The target was a DUF2528 family protein: MGNIKRYTVDYDWKAELEVEIDHDVMTEEKLHEINNFWSNSKSRIDKHGSVLNAVLIMLAQQSMLIGVSNDYNVYGVVSEFSWDEGNGQEGWPPMDGSEGIKITGFDTSGVFDTDDMTIKAS

The starting antibody Fv, numbered sequentially along each chain, was: VH: QVQLVQSGAEVKKPGSSVKVSCKASGYTFTKYYANWVRQAPGQGLEYLGIIYTFFDITNYNEKFKGRVTITADKSTSTAYMELSSLRSEDTAVYYCARKYPRGGSKDENTEVWGQGTMVTVSS VL: DVVMTQSPLSLPVTLGQPASISCRSSQSPLFPWLQYLRFWFQQRPGQSPRRLIYQLSNRDSGVPDRFSGSGSGTDFTLKISRVEAEDVGVYYCMQFLQGQETFGQGTKLEIK

The predicted pose of the binder on its target:
Amino acid sequence: MGNIKRYTVDYDWKAELEVEIDHDVMTEEKLHEINNFWSNSKSRIDKHGSVLNAVLIMLAQQSMLIGVSNDYNVYGVVSEFSWDEGNGQEGWPPMDGSEGIKITGFDTSGVFDTDDMTIKAS
Amino acid sequence: QVQLVQSGAEVKKPGSSVKVSCKASGYTFTKYYANWVRQAPGQGLEYLGIIYTFFDITNYNEKFKGRVTITADKSTSTAYMELSSLRSEDTAVYYCARKYPRGGSKDENTEVWGQGTMVTVSS
Amino acid sequence: DVVMTQSPLSLPVTLGQPASISCRSSQSPLFPWLQYLRFWFQQRPGQSPRRLIYQLSNRDSGVPDRFSGSGSGTDFTLKISRVEAEDVGVYYCMQFLQGQETFGQGTKLEIK
């Protein structure tokens, strides 16, 4: 019996990231290693309520930047976290599930939607 | 071409501060880390800190925590390193470097160094 | 705190012969993916440092294939299959562990 949970990080319904975490493999110690890579780790935990939430928010930021910048789908984004073939994101494990965290969905189709744009004269 | 041009050499008194600039050109400044390393005369390399310019977050060497501040001005594509409470042992060449936040094999992952800035701390 | 011990500190080599430089971390990476945060730098006399190897074993752009990196556990190694005159300089290992970049002390490579 796995301890697998699914999470969705929603960016104001413009974009979303779906993540699957096996909590038996992606332990709290691993989550803290990811969160502690950059400054303000305690502040992120306080702001988002847990180290899990802090990591998921940072992963969504990084993944959405990667995906929008390169016009990637979920497979392209996952590939950027693979340490094989010279890829990988410093401070991040692979996102294929091998370390207990897996990106399972990614959608940025609502970013830059012209229906959400308005014009005002200055 | 990709360039990092640092501010000129400085001579400082103990107890003062120095702020070294690193102007980037030829690439998208916010796509990369700005990394700061120093080298005292005749000695090895020593990490000071790094800034991820897009998210404006930092990592500092604990040895310098409280004395070093690394910032970036996105509008001028310039990174800054400020070291306060200077001592004679802070005499060194200070380097900035462009570091890609991921390890990809693309041409964008080329590491580029500034020319170095000599900071001399003497009474 | 992580300490990097680089060996040897001085490396006189005959032209055309192989060379090997080792680094040992005082702490083992906790997770497999952290081992890829290991790098090698070269500093030729009078020049700024230059990255040679990133992510344990990948050569940076323009680095000759006579340079190779490898490692596991606490140890990682730079090898030069055939030393050339242009390889003279100081070589530094570096590891990013516990949120810190830590350099080795340097290895001065010179032609004997």

All structures and outcomes below were predicted computationally, and none was tested by experiment.

## Heavy-chain Y52I+S105T

In silico, heavy-chain Y52I+S105T lowered affinity. In CDR-H2, Y52 had hydrogen-bonded to target Q62, whereas S105 in CDR-H3 had no stable contact. The mutant could not be placed reliably on the target, and neither change could be blamed individually.

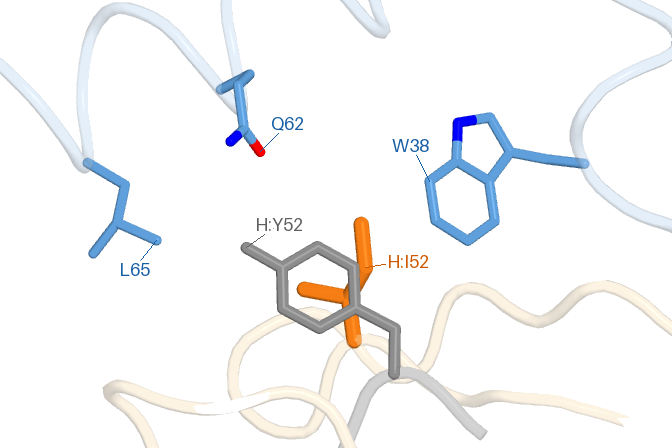
Heavy-chain Y52I near target W38, Q62 and L65, with the old side chain gray, the new one orange and target residues blue. Dashes in these pictures mark polar contacts in a single prediction; the text counts only contacts that most of the models share.

## Heavy-chain G103L

The heavy-chain G103L mutant's affinity was estimated to be close to that of the parent sequence, the best design so far. This CDR-H3 glycine had only grazed target G86, N87 and G88. Leucine packed against target L65 and hydrogen-bonded through its backbone to N70, without evident benefit.

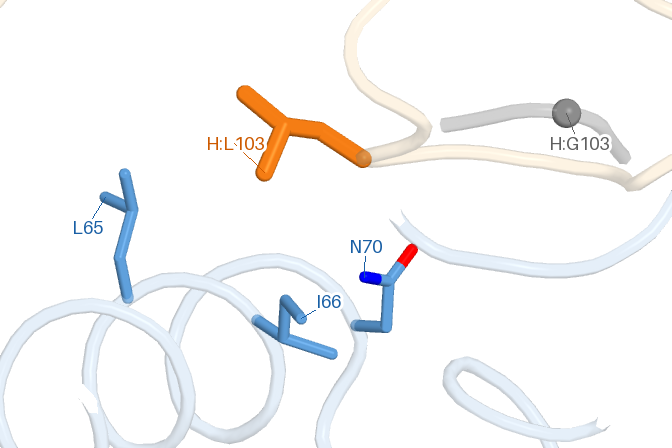
Heavy-chain G103L near target L65, I66 and N70, with the old binder overlaid on the new pose.

## Light-chain W33R

Set against the parent sequence, light-chain W33R showed inferior predicted binding. Tryptophan had rested against target W83, G91, W92, P93, P94 and E99, and no reliable binding mode emerged with arginine. This largely aromatic and proline-rich surface probably accommodated a charged side chain poorly.

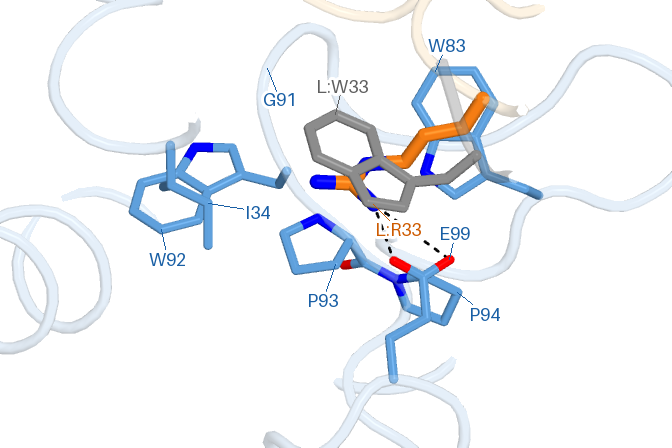
Light-chain W33R near target W83, W92, P93 and P94.

## Light-chain F96Y

Light-chain F96Y produced essentially unaltered binding in the model. Either ring at this CDR-L3 position packed against target F37, suggesting that the added hydroxyl was tolerated but contributed little.

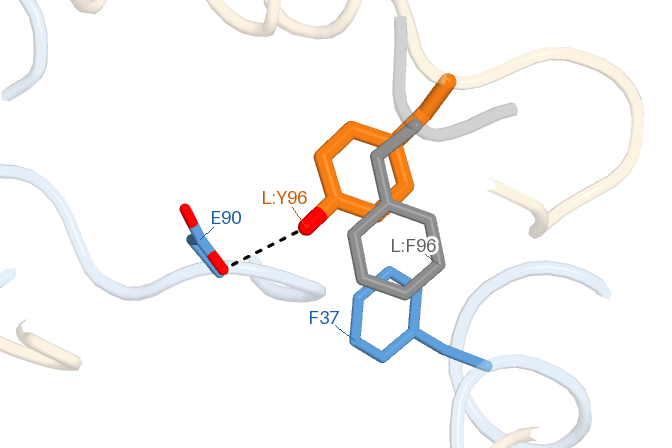
Light-chain F96Y beside target F37 and E90.

## Light-chain W33V

Light-chain W33V was not expected to alter affinity appreciably. Valine retained only target W83 and P94 from the tryptophan's partners. New contacts from light-chain L30 to target E29, K30 and E33 may have compensated for the smaller hydrophobic side chain.

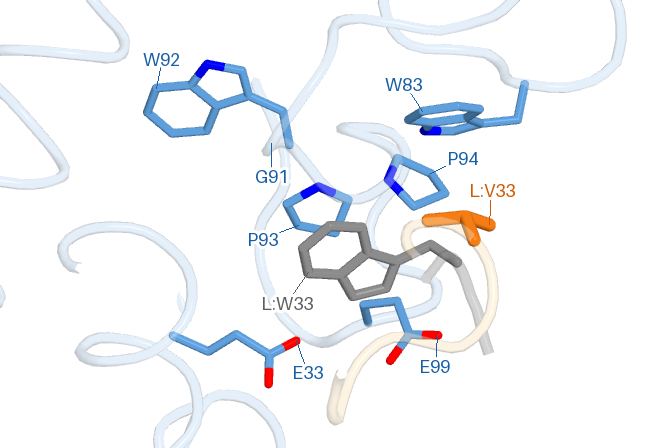
Light-chain W33V near target W83, W92 and P94.

## Heavy-chain G103Q

The estimated affinity of heavy-chain G103Q was similar to that of the parent sequence. Glutamine packed against target N87, which glycine had merely brushed, but this polar loop contact apparently added little.

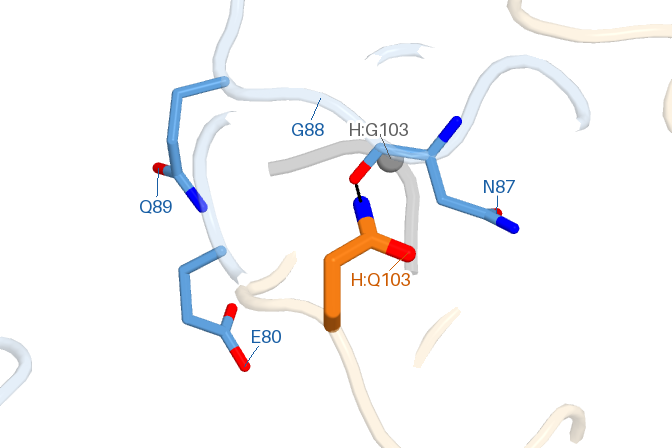
Heavy-chain G103Q near target N87, G88 and Q89, with the old binder overlaid on the new pose.

## Heavy-chain K106I

Heavy-chain K106I was indistinguishable from the parent sequence in predicted binding. Neither residue at this CDR-H3 position engaged the target consistently, which probably explained the tolerance for losing the charge.

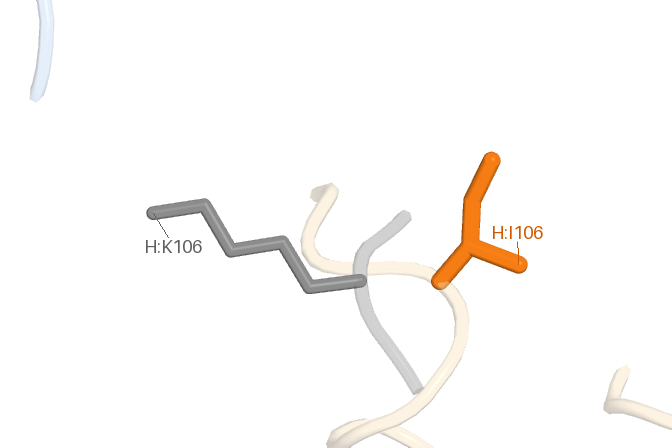
Heavy-chain K106I, with the old binder overlaid on the new pose and no target residue near enough to draw.

## Heavy-chain K99R+R102G

Heavy-chain K99R+R102G produced much tighter predicted binding, and both CDR-H3 changes entered the parent sequence. R99 preserved the lysine's salt bridge to target E90. Position 102 lost its salt bridge to target E80 and now only skimmed G88 and Q89, while the light-chain W33 backbone gained a hydrogen bond to target E99.

Arginine's broad guanidinium group may have paired better with target E90, or glycine may have let the loop settle more comfortably. Neither change was tested alone.

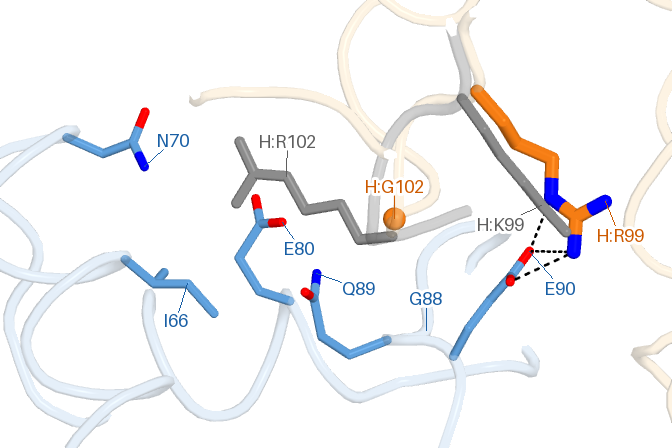
Heavy-chain K99R+R102G near target E80, G88, Q89 and E90.

## Heavy-chain P101Y

In silico, heavy-chain P101Y reduced affinity. Proline's backbone had hydrogen-bonded to that of target E90, whereas tyrosine's bonded to target Q89. The backbone bond between heavy-chain G103 and target G88 disappeared, as did the bond from light-chain W33 to target E99. The rigid proline had probably held CDR-H3 in register with the target loop.

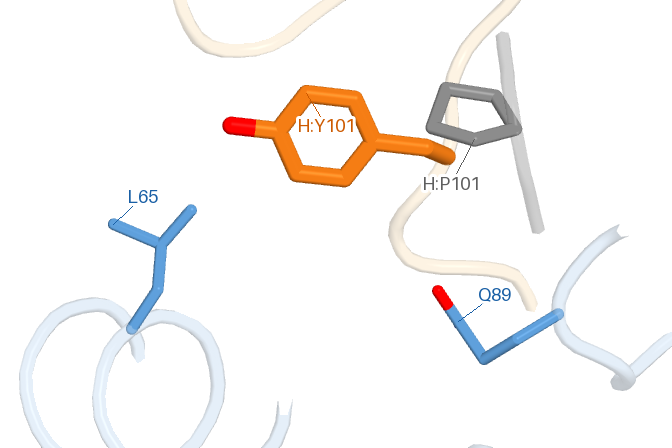
Heavy-chain P101Y near target L65 and Q89.

## Heavy-chain T58L

Affinity for the heavy-chain T58L mutant was estimated to remain near that of the parent sequence. Leucine lost the threonine hydroxyl's hydrogen bond to target S39 but kept the backbone bonds, suggesting that this CDR-H2 position worked mainly through its main chain.

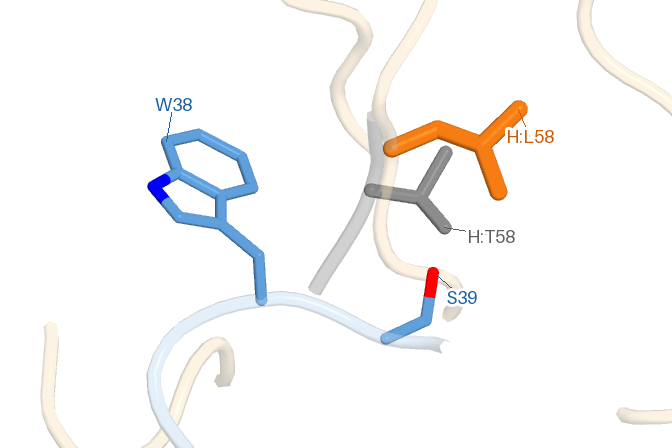
Heavy-chain T58L beside target W38 and S39.

## Heavy-chain Y52A + light-chain W33Y

Compared with the parent sequence, heavy-chain Y52A + light-chain W33Y showed equivalent modelled binding. Alanine still touched target W38 but lost the packing and hydrogen bond with Q62. The light-chain tyrosine hydrogen-bonded to the backbone of target G91 and W92 but lost contact with E99. Gains and losses may have cancelled.

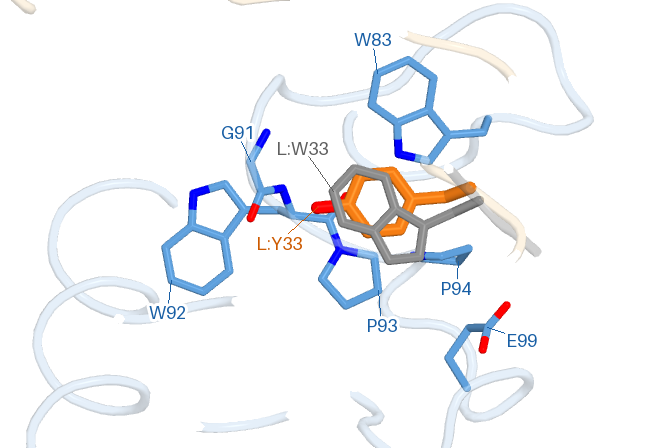
Light-chain W33Y near target W83, G91, W92 and E99.

## Heavy-chain Y52T

Heavy-chain Y52T left predicted binding largely unaltered. Like alanine, threonine kept contact with target W38 and lost Q62, so that hydrogen bond appeared dispensable. Its loss alone was therefore unlikely to explain the Y52I+S105T result.

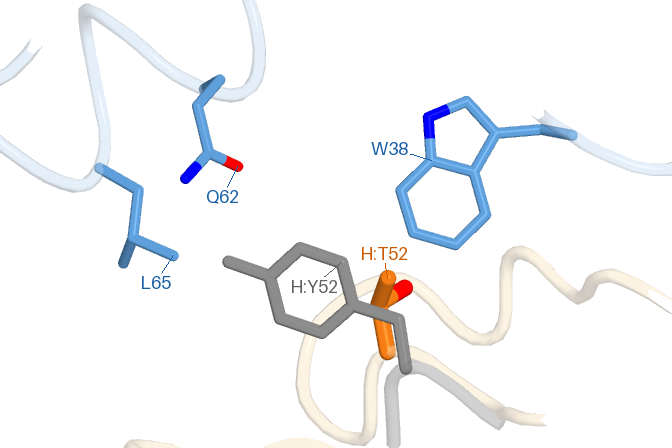
Heavy-chain Y52T near target W38, Q62 and L65.

## Light-chain W33Y

Light-chain W33Y alone was predicted to raise affinity and was carried forward. Tyrosine preserved the tryptophan's packing and backbone bond to target E99, and added a hydrogen bond to the backbone of target G91. Nearby, light-chain L30 gained contact with target K30, and light-chain F31 with target M26 and I34.

A hydroxyl-bearing ring seemed well suited to a nonpolar patch with accessible backbone groups. The result also implied that heavy-chain Y52A had offset this benefit in the double mutant.

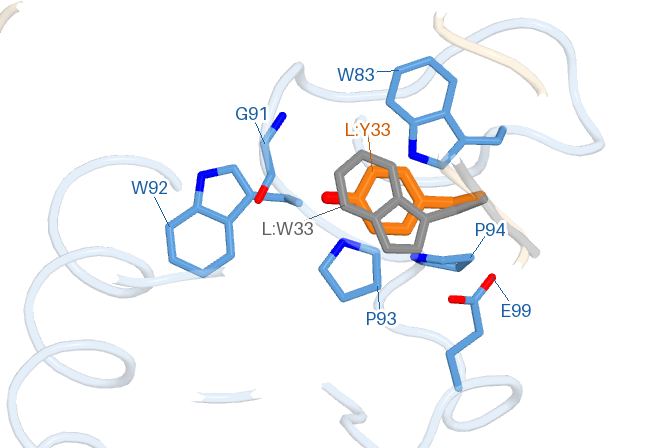
Light-chain W33Y beside target W83, G91, W92, P93, P94 and E99.

## Light-chain L34E

The light-chain L34E mutant's computed affinity was close to that of the parent sequence. Leucine had made only glancing contact with target E33. Glutamate put a like charge beside it, perhaps tolerated because the position was peripheral.

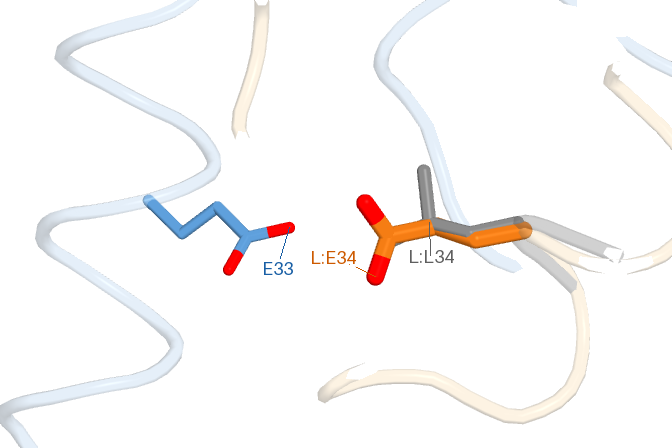
Light-chain L34E beside target E33.

## Light-chain F96I

Light-chain F96I was superior to the parent sequence in predicted binding and was retained. Isoleucine still packed against target F37. Heavy-chain R99 gained packing with target E90, and light-chain Q98 with target E33, although light-chain Y33 lost target P94. The smaller, branched side chain may have let neighboring residues approach more closely.

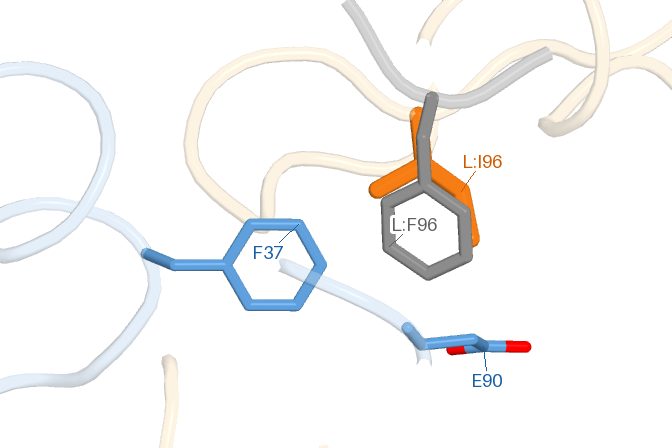
Light-chain F96I beside target F37 and E90.

## Light-chain G99L

Light-chain G99L produced weaker modelled binding. This CDR-L3 glycine had scarcely reached target F37, whereas leucine packed against both N36 and F37. However, heavy-chain R99 lost its packing with target E90, and light-chain Q98 with target E33, suggesting that the added bulk disturbed the surrounding fit.

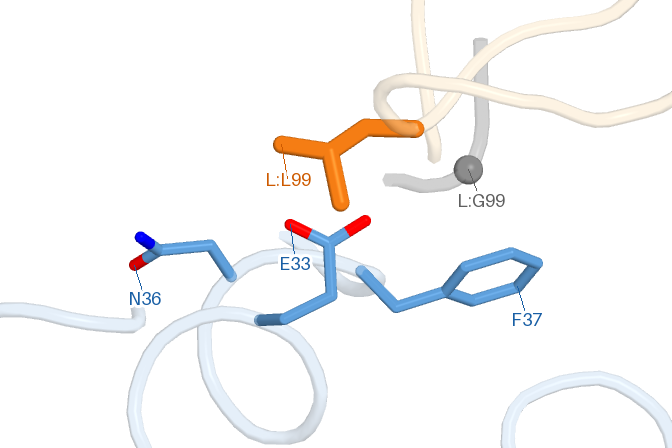
Light-chain G99L near target E33, N36 and F37.

## Final design and target preferences

The best design combined heavy-chain K99R+R102G with light-chain W33Y+F96I. Its interface was modelled with confidence, and its predicted binding was far better than that of the starting Fv.

Its sequence was: VH: QVQLVQSGAEVKKPGSSVKVSCKASGYTFTKYYANWVRQAPGQGLEYLGIIYTFFDITNYNEKFKGRVTITADKSTSTAYMELSSLRSEDTAVYYCARRYPGGGSKDENTEVWGQGTMVTVSS VL: DVVMTQSPLSLPVTLGQPASISCRSSQSPLFPYLQYLRFWFQQRPGQSPRRLIYQLSNRDSGVPDRFSGSGSGTDFTLKISRVEAEDVGVYYCMQILQGQETFGQGTKLEIK

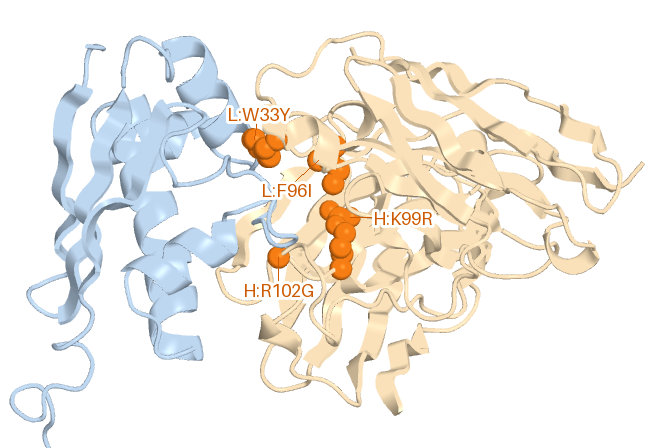
The final complex, with the target pale blue, the binder pale orange and side chains that differ from the start as orange spheres.

Along the target loop containing G88 and E90, the predictions favored a positive charge at heavy-chain 99 and backbone hydrogen bonds from heavy-chain P101 and G103, best achieved with R99 and G102 together. At light-chain 33, they favored tyrosine, which could both pack against target W83, W92 and P93 and bond to the nearby backbone. Beside target F37, they preferred a compact hydrophobic residue at light-chain 96, with glycine at light-chain 99.

Aromatic and aliphatic residues carried much of the remaining modelled interface, although most were never varied. Heavy-chain Y33, I50, Y52 and I57 surrounded target W38, heavy-chain F54 and F55 covered target L65, and light-chain L30 and F31 lay against target K30 and E33. Heavy-chain 58 paired with target S39 through its backbone and accepted threonine or leucine.

The predictions argued against arginine at light-chain 33, added bulk at light-chain 99, tyrosine in place of heavy-chain P101, and the heavy-chain Y52I+S105T pair. Overall, they favored side chains that preserved backbone pairing and neighboring contacts over larger ones that merely added contacts of their own.